# Fitting a nanobody to the ribosomal silencing factor RsfS

A surface that mixes greasy side chains with charged ones poses a chemical problem: a binder must bury the first kind without stranding the second away from water. The site here, on the ribosomal silencing factor RsfS from Bacillota, is such a surface, built from strands, loops and helices. Every structure and binding effect described here is computed, not measured.

Target sequence: MEIREVILKAISEKKGYDIKDYDTTSLTPFMDHMIIASTNNTRQNYSICQNIKDRLRENGYKLDFKVEGDADSRWLLIDLKDIVVHLFVREERQVYQMDRLYADVPVETYDL

Starting nanobody: EVQLVESGGGLVQAGGSLRLSCVASGIKISLTLMAWYRQPPGNERDWVATILTDRTKYADSVKGRFTVSRDNAKNTLYLQMNSLEPEDTATYYCWDLLLNIWGQGTLVTVSS

Predicted starting complex, target first:
């Protein structure tokens, strides 16, 4: 299973929603994709973060899994090198109005 | 409101050093990809350096001479520029990927 599919499925399994996968290759040479998902609380944020780690390991990916934030964070960043994942509690995500900021960037919406 | 404010630019002789600062407000720079770009007079904006978590990446033209870093407690991004050359003359901008926000720029002039 492709790494992006593993990540997206791991988010959905723990009820992450409003999942957007931005192709960032035109914005920076640093990474290829930025995935953004919403959750309802900090415990769900952290649960999704751990599920991503577990599903990547189970699928044979040996990645240096770097996380900014902890179990109490309303905003978690997961650095997977070519892919970066942002997990937001819904209200935190709304502060930044990112859909407006990235209207011109190629995006896929993951709707399960 | 989210703002990025660069400072530290000025006139310096070739071979000299400067340290640029970018102070962020309204966003935690530890949770986002931050970069330095530069725009030489009459030219397009060029990528210089990127930092995310504990990872950094540099344009070939500055590798070994420039160092990007940050102080999360001060919410400040830095660019240490050593062994400056006239070709480094540009307006330097900091950039935040998540919100696609730029600072106003700080001018660096390197005289021969």
């Amino acid at each position: 299973m492709e790494i992006r599919e593993v990540i997206l499925k791991a988010i959905s399994e723990k009820k992450g929603y409003d999942i957007k996968d931005y192709d960032t290759t035109s914005l920076t040479p640093f990474m290829d994709h930025m995935i953004i998902a919403s959750t309802n609380n900090t415990r769900q944020n952290y649960s999704i973060c751990q599920n991503i780690k577990d599903r990547l390991r189970e699928n044979g990916y040996k990645l240096d899994f770097k996380v900014e934030g902890d179990a109490d964070s309303r905003w978690l960043l997961i650095d997977l090198k070519d892919i970066v994942v942002h997990l937001f509690v819904r209200e935190e995500r709304q502060v930044y109005q990112m859909d407006r900021l990235y209207a011109d960037v190629p995006v896929e919406t993951y709707d399960l | 409101e989210v703002q990025l404010v660069e400072s530290g630019g000025g006139l310096v002789q070739a071979g000299g050093s400067l340290r640029l600062s970018c102070v962020a407000s309204g966003i935690k720079i530890s949770l986002t990809l931050m970069a330095w770009y530069r725009q030489p007079p009459g030219n397009e904006r060029d990528w210089v350096a990127t930092i995310l978590t504990d990872r950094t990446k540099y344009a070939d033209s500055v590798k070994g001479r420039f160092t990007v870093s940050r102080d999360n407690a001060k919410n400040t991004l830095y660019l240490q520029m050593n062994s400056l050359e006239p070709e480094d003359t540009a307006t330097y901008y900091c950039w935040d990927l998540l919100l696609n926000i730029w600072g106003q720029g700080t001018l660096v002039t390197v005289s021969s």

Numbering runs sequentially along each chain, with no antibody scheme. Each candidate mutates the incumbent, the best design so far, and is compared with it. Mutations are always in the binder.

## 1. Thr50 to Trp and Leu97 to Phe

Thr50, in CDR2, touches the target's Phe30. Leu97, in CDR3, meets the target's Leu27, Met31 and Met34, and its backbone hydrogen-bonds to Tyr102. Predicted binding after the two mutations is much stronger, and this becomes the incumbent.

Trp50 spreads across the target's Thr28, Pro29 and Phe30, while Phe97 keeps the leucine's contacts and adds Thr24 and Thr28. Covering more of this largely nonpolar loop probably outweighs losing the binder's Tyr37 hydrogen bond, though neither ring can be credited alone.

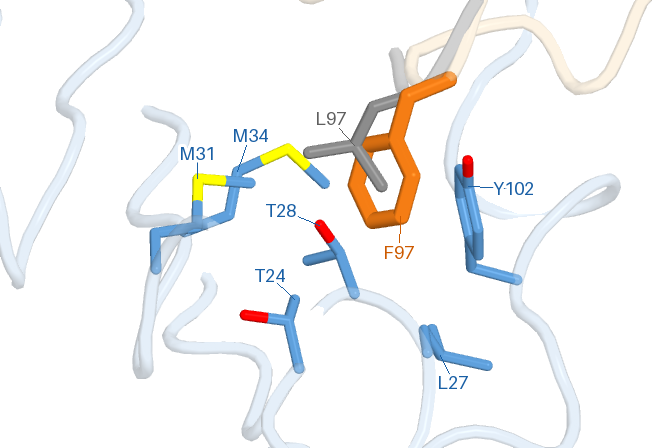
Leu97 to Phe, old side chain gray and new orange, with target residues including Leu27, Met31 and Met34 in blue. Each close-up shows one of several predicted models, with close polar atoms joined by dashes; the text goes by what most predictions agree on, which may be fewer bonds.

## 2. Thr53 to Val

Thr53, in CDR2, rests against the target's Asp79 and hydrogen-bonds to it. Valine here makes for a worse predicted binder, and the incumbent stays.

Val53 only grazes the target's Glu68 and Leu77. It has threonine's shape without the hydroxyl, so the likely cost is a hydrogen bond given up for almost nothing.

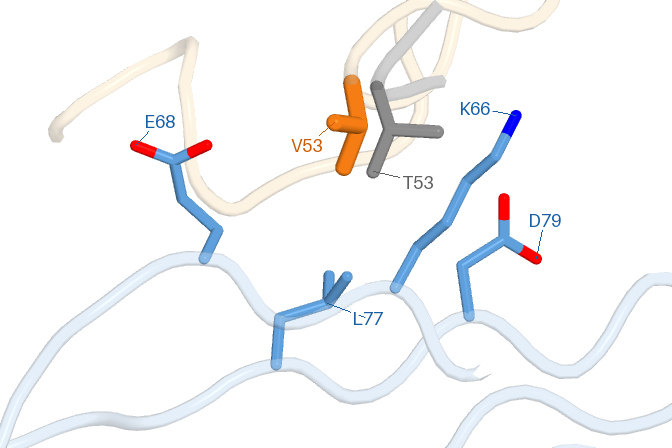
Thr53 to Val, with the target's Glu68, Leu77 and Asp79.

## 3. Thr32 to His

Thr32, in CDR1, has no consistent contact with the target. Put simply, histidine is predicted to make the binder stick more tightly, and it is carried forward.

His32 lies against the target's Trp75 and Tyr96 and hydrogen-bonds to the tyrosine. A ring with polar nitrogens plausibly suits these aromatic neighbours. Other contacts rearrange too: notably, the binder's Thr53 lets go of the target's Asp79.

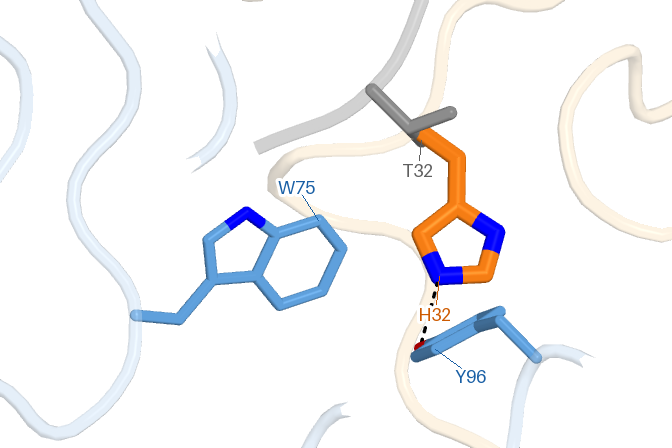
Thr32 to His, with the target's Trp75 and Tyr96.

## 4. Lys57 to Asn and Leu99 to Phe

Lys57, in CDR2, lies along the target's Pro29 and Phe30, and Leu99, in CDR3, touches its Tyr96. Compared with the incumbent, the computed outcome is strongly negative for binding, so both are dropped.

Asn57 makes no lasting contact, perhaps for want of lysine's long aliphatic stem. Phe99 adds the target's Leu101, but the binder's Ile27 and His32 both lose Tyr96. Either mutation could be responsible.

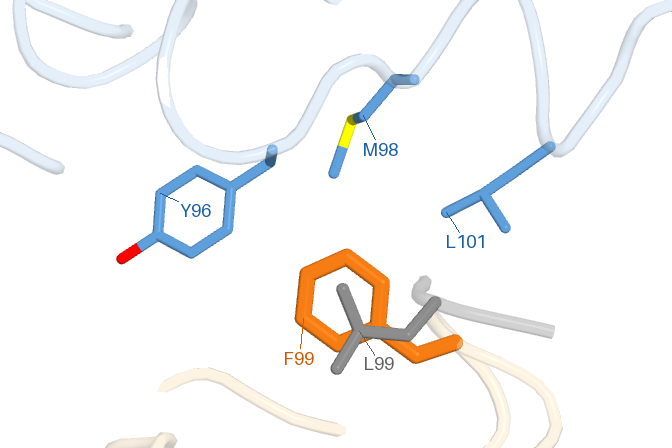
Leu99 to Phe, with the target's Tyr96, Met98 and Leu101.

## 5. Leu31 to Val

Leu31, in CDR1, contacts the target's Glu68 and Trp75. Predicted binding after this mutation is much weaker, and leucine stays.

Val31 keeps Trp75 but trades Glu68 for Leu77, and the binder's His32 loses its hydrogen bond to the target's Tyr96. The shorter, beta-branched side chain may seat CDR1 differently. The binder's Thr53 regains its bond to Asp79, evidently without making up the loss.

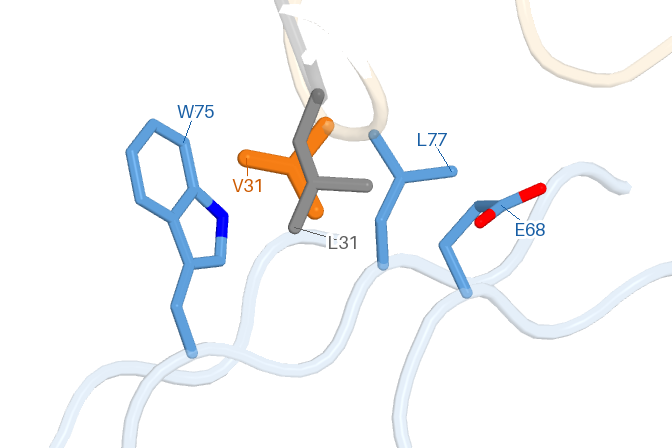
Leu31 to Val, with the target's Glu68, Trp75 and Leu77.

## 6. Thr53 to Val, with His32 present

In the present incumbent, Thr53 touches only the target's Glu68. Against the target, valine now makes for a better predicted binder, and it is adopted.

Val53 touches the same Glu68, so the contacts do not explain the gain. The contrast with candidate 2 suggests that the hydroxyl is worth keeping while it bonds to the target's Asp79, and otherwise may only cost energy to strip of water.

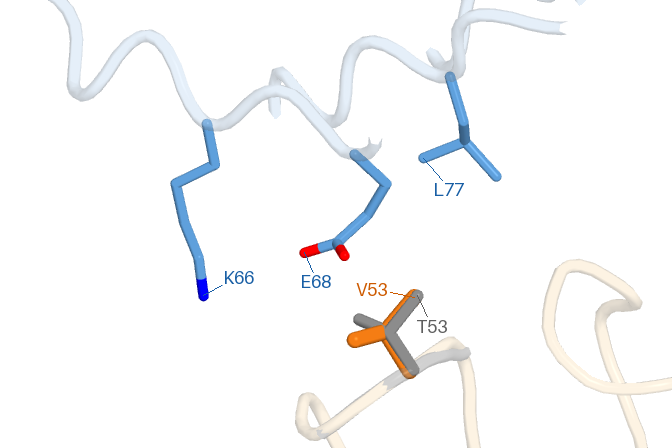
Thr53 to Val, with the target's Lys66, Glu68 and Leu77.

## 7. His32 to Ser

His32 contacts the target's Trp75 and Tyr96, hydrogen-bonding to the latter. With serine, the binder is predicted to stick less tightly, so histidine remains.

Ser32 just brushes Trp75. Like the original threonine, it seems too short to engage the aromatic pair, hydroxyl or not.

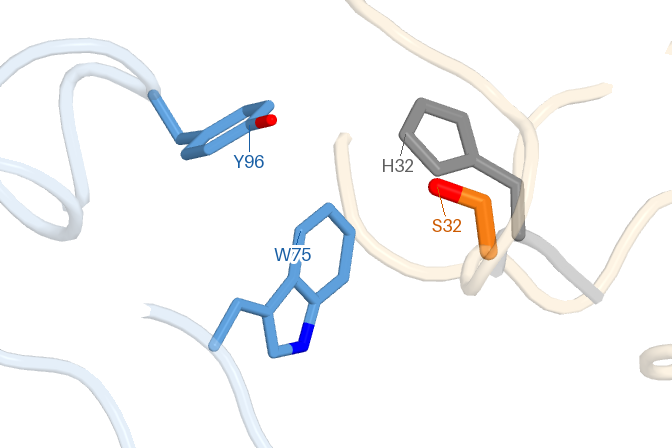
His32 to Ser, with the target's Trp75 and Tyr96.

## 8. Asn100 to Thr

Asn100, in CDR3, touches the target's Tyr102 and hydrogen-bonds to the backbone of its Leu101. The computed outcome is essentially flat for binding, and the incumbent stands.

Thr100 loses the hydrogen bond but sits against both residues. The bond may be worth little, or the added contact may repay it.

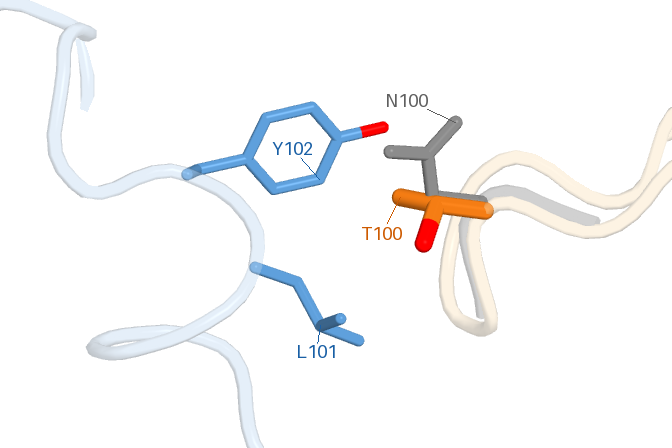
Asn100 to Thr, with the target's Leu101 and Tyr102.

## 9. Leu33 to Val and Leu52 to Trp

Leu33, in CDR1, touches the target's Phe30 and Met31, while Leu52, in CDR2, nestles among its Phe30, Leu77 and Val84. Binding after these mutations is predicted to be much weaker, and neither is kept.

Val33 loses Met31, which Trp52 picks up along with Asp79. Meanwhile the binder's Trp47 leaves the target's Pro29, and its Arg55 loses a hydrogen bond to the Lys81 backbone. The indole may wedge its neighbours away, although the shortened residue 33 could also contribute.

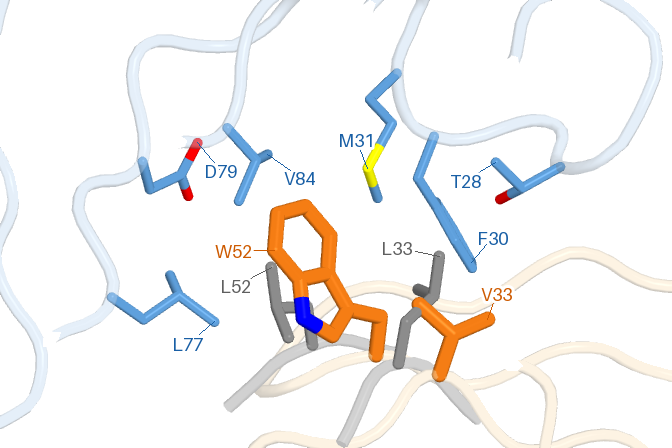
Leu52 to Trp and Leu33 to Val, with target residues including Phe30, Met31, Leu77 and Val84.

## 10. Leu52 to Phe

Here Leu52 is mutated alone, in its niche between the target's Phe30, Leu77 and Val84. Phenylalanine makes for a much worse predicted binder and is discarded.

Phe52 adds the target's Met31, but the binder's Leu33 loses it, Trp47 and Arg55 each give up contact, and Asp54 comes close to the like-charged target Asp79. The niche seems too tight for a ring, which would fit the tryptophan result too.

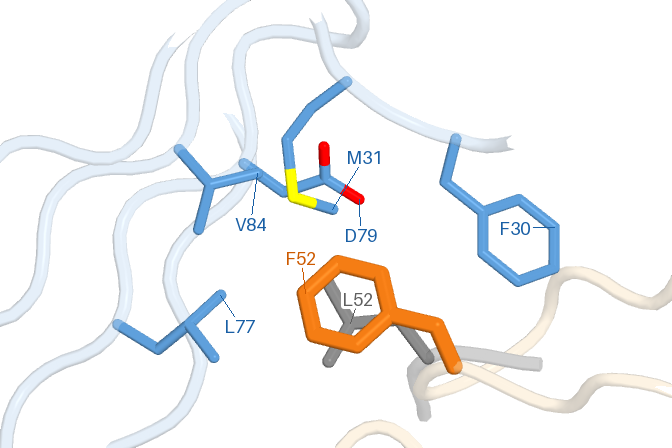
Leu52 to Phe, with target residues including Phe30, Met31, Leu77 and Val84.

## 11. Leu98 to Gly

Leu98, in CDR3, sits among the target's Met34, Trp75 and Tyr96. Put simply, glycine is expected to loosen the binder's hold, and the incumbent is retained.

Gly98 only skims the target's Tyr96, Gln97 and Leu101, and the binder's His32 loses its hydrogen bond. Removing the side chain probably leaves a nonpolar hollow and a floppier loop.

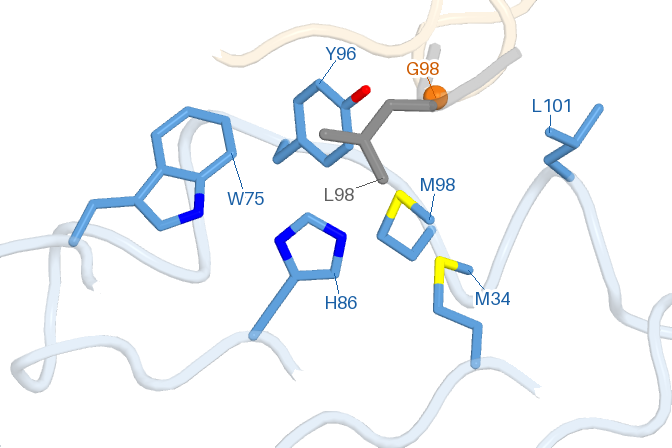
Leu98 to Gly, with target residues including Met34, Trp75 and Tyr96.

## 12. Leu31 to Trp and Leu98 to Phe

Both leucines touch the target's Trp75, with Leu31 also meeting Glu68 and Leu98 meeting Met34 and Tyr96. Relative to the incumbent, the computed outcome is negative for binding, so the leucines stay.

Trp31 adds the target's Gly69, and Phe98 exchanges Tyr96 for Leu77, His86 and Met98. However, the binder's Leu52 loses Val84 and its Phe97 loses Met34. The added bulk may disturb existing packing, but the two effects cannot be separated.

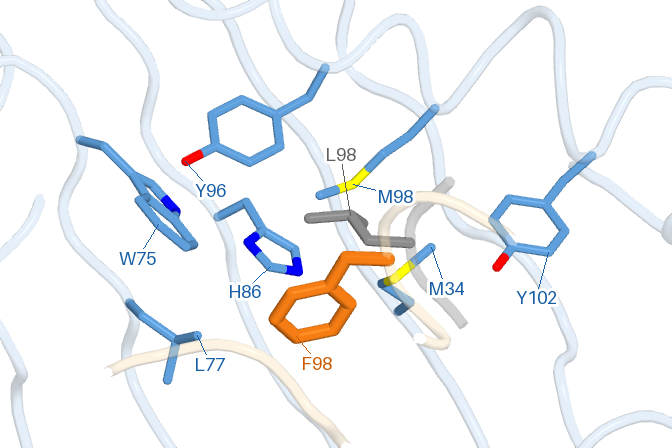
Leu98 to Phe, with target residues including Met34, Trp75, His86 and Met98.

## 13. Val53 to Ile

Val53 touches the target's Glu68. Predicted binding after the mutation is about the same, and valine stays.

Ile53 makes the same contact, so its extra carbon apparently finds nothing useful to bury.

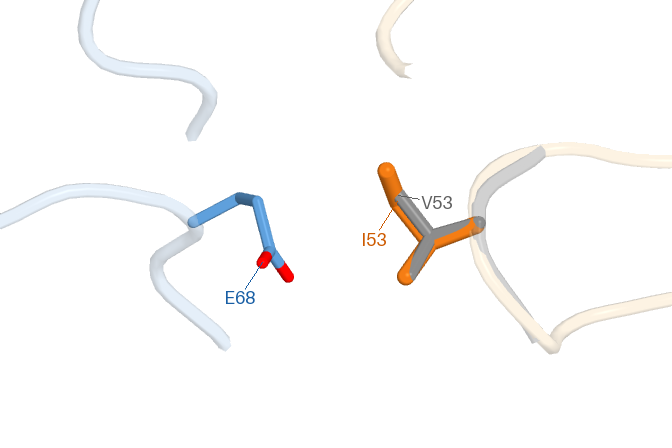
Val53 to Ile, with the target's Glu68.

## 14. Lys28 to Leu

Lys28, in CDR1, makes only glancing contact with the target's Tyr96. Leucine makes for an essentially unchanged binder in the prediction and is not adopted.

Leu28 has no stable partner. The position probably lies too far out for charge or hydrophobicity to matter.

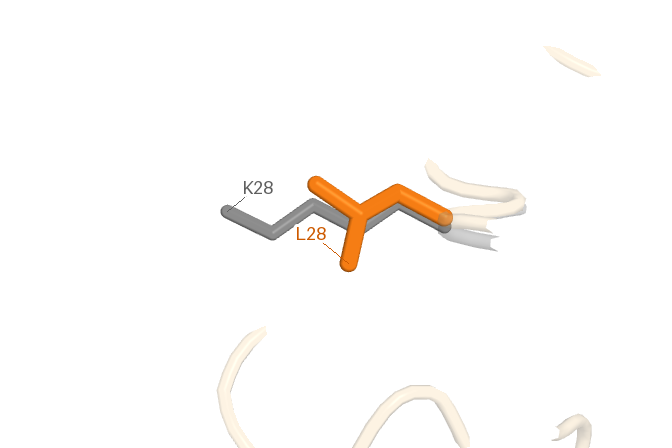
Lys28 to Leu, with no target residue close enough to draw.

## 15. Ile27 to Glu

Ile27, in CDR1, leans on the target's Tyr96. With glutamate, the binder is predicted to stick much as before, and the incumbent holds.

Glu27 scarcely reaches Tyr96, and the binder's Phe97 loses the target's Met34. Tolerance of a charge suggests a rim position open to water.

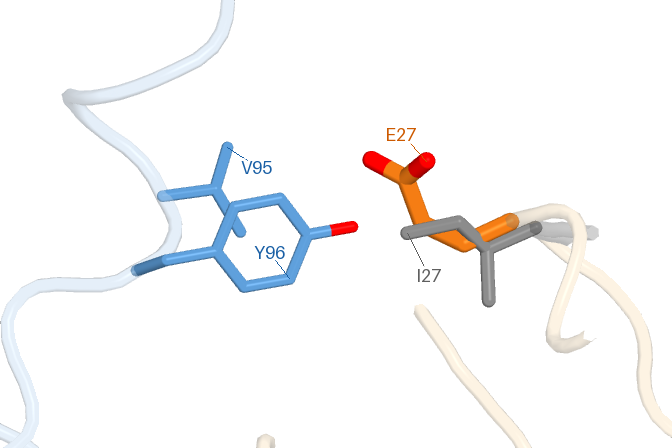
Ile27 to Glu, with the target's Val95 and Tyr96.

## 16. Arg55 to Gly and Leu98 to Phe

Arg55, in CDR2, forms a salt bridge with the target's Asp79, hydrogen-bonds to its Lys81 backbone, and lies against Phe30 and Lys81. Leu98 touches the target's Met34, Trp75 and Tyr96. The computed outcome is strongly negative for binding, and both mutations are dropped.

The complex has no reliable modelled arrangement, so new contacts cannot be read. Since candidate 12 still docks with Phe98, suspicion falls on losing the arginine, though that mutation is never tested alone.

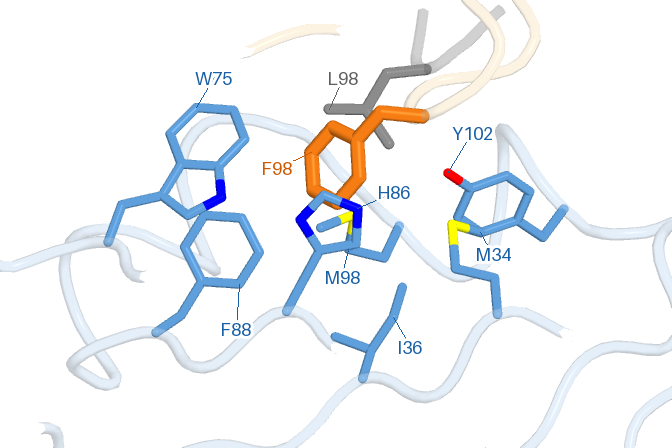
Leu98 to Phe, with target residues including Met34, Trp75, His86 and Phe88.

## 17. Leu33 to Tyr

Leu33 rests on the target's Phe30 and Met31. Predicted binding after the mutation is much weaker, so leucine remains.

Tyr33 keeps both contacts, adds the target's Met34, Val84 and His86, and hydrogen-bonds to the histidine. The small losses elsewhere, at the binder's Lys57 and Phe97, hardly explain so large a drop. Crowding, or the cost of burying a hydroxyl, may be responsible.

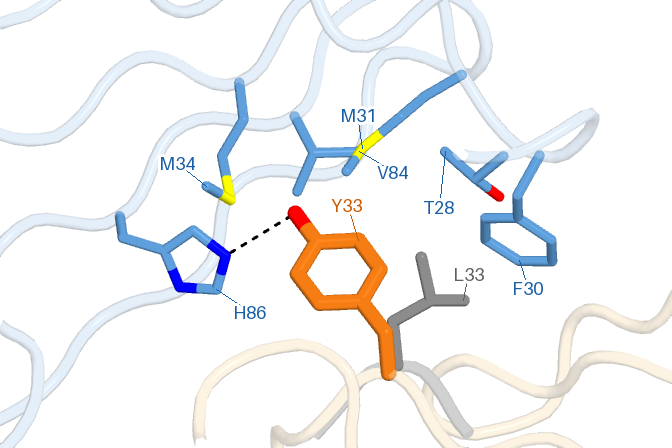
Leu33 to Tyr, with target residues including Phe30, Met31, Val84 and His86.

## 18. Ile27 to Val and Leu52 to Ala

Ile27 touches the target's Tyr96, and Leu52 its Phe30, Leu77 and Val84. Together the mutations make for a much worse predicted binder, and the incumbent stays.

The nanobody shifts on the target. Ala52 retains only Phe30, Val27 moves to Trp75, and the binder's Leu31 and His32 lose Trp75, with the His32 hydrogen bond going too. Because position 27 tolerates glutamate, the emptied niche at 52 is the likelier cause, though this pairing cannot prove it.

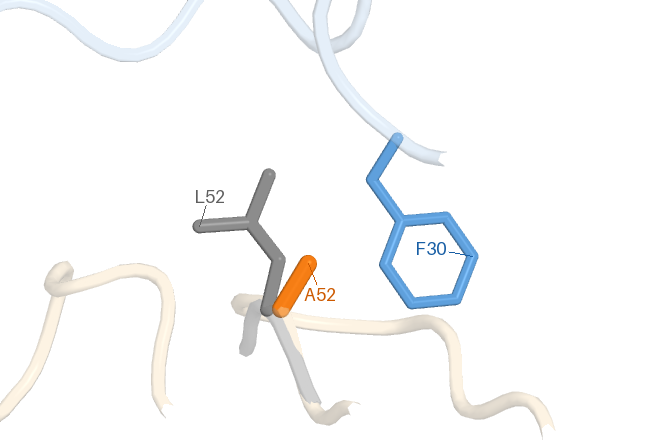
Leu52 to Ala beside the target's Phe30, with the old binder laid onto the new pose.

## What RsfS asks of a binder

The best design is candidate 6, carrying Thr32 to His, Thr50 to Trp, Thr53 to Val and Leu97 to Phe. It is predicted to bind much better than the start, with a confidently modelled interface.

Final nanobody: EVQLVESGGGLVQAGGSLRLSCVASGIKISLHLMAWYRQPPGNERDWVAWILVDRTKYADSVKGRFTVSRDNAKNTLYLQMNSLEPEDTATYYCWDFLLNIWGQGTLVTVSS

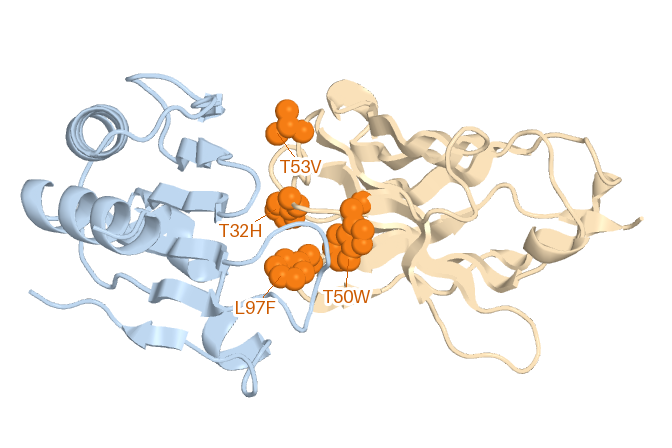
The whole final complex, target pale blue and binder pale orange, with side chains that differ from the start as orange spheres.

The predictions favor broad aromatic cover of the target loop from Thr24 to Met31, supplied jointly by the binder's Trp50 and Phe97. They also favor histidine over a short polar residue at binder position 32, where it engages the target's Trp75 and Tyr96.

At binder positions 31, 33, 52 and 98, every candidate that replaces leucine fares worse, whether with something larger or smaller, although several carry a second mutation. The binder's Arg55, paired with the target's Asp79, and Lys57, along Pro29 and Phe30, look worth keeping on less direct evidence. Position 53 does well with valine or isoleucine once threonine's hydroxyl has no partner, and positions 27, 28 and 100 tolerate the single substitutions tried.

The things to avoid are rings at 33 or 52, shortened side chains at 31, 32 or 98, and mutations that gain contacts by dislodging their neighbours.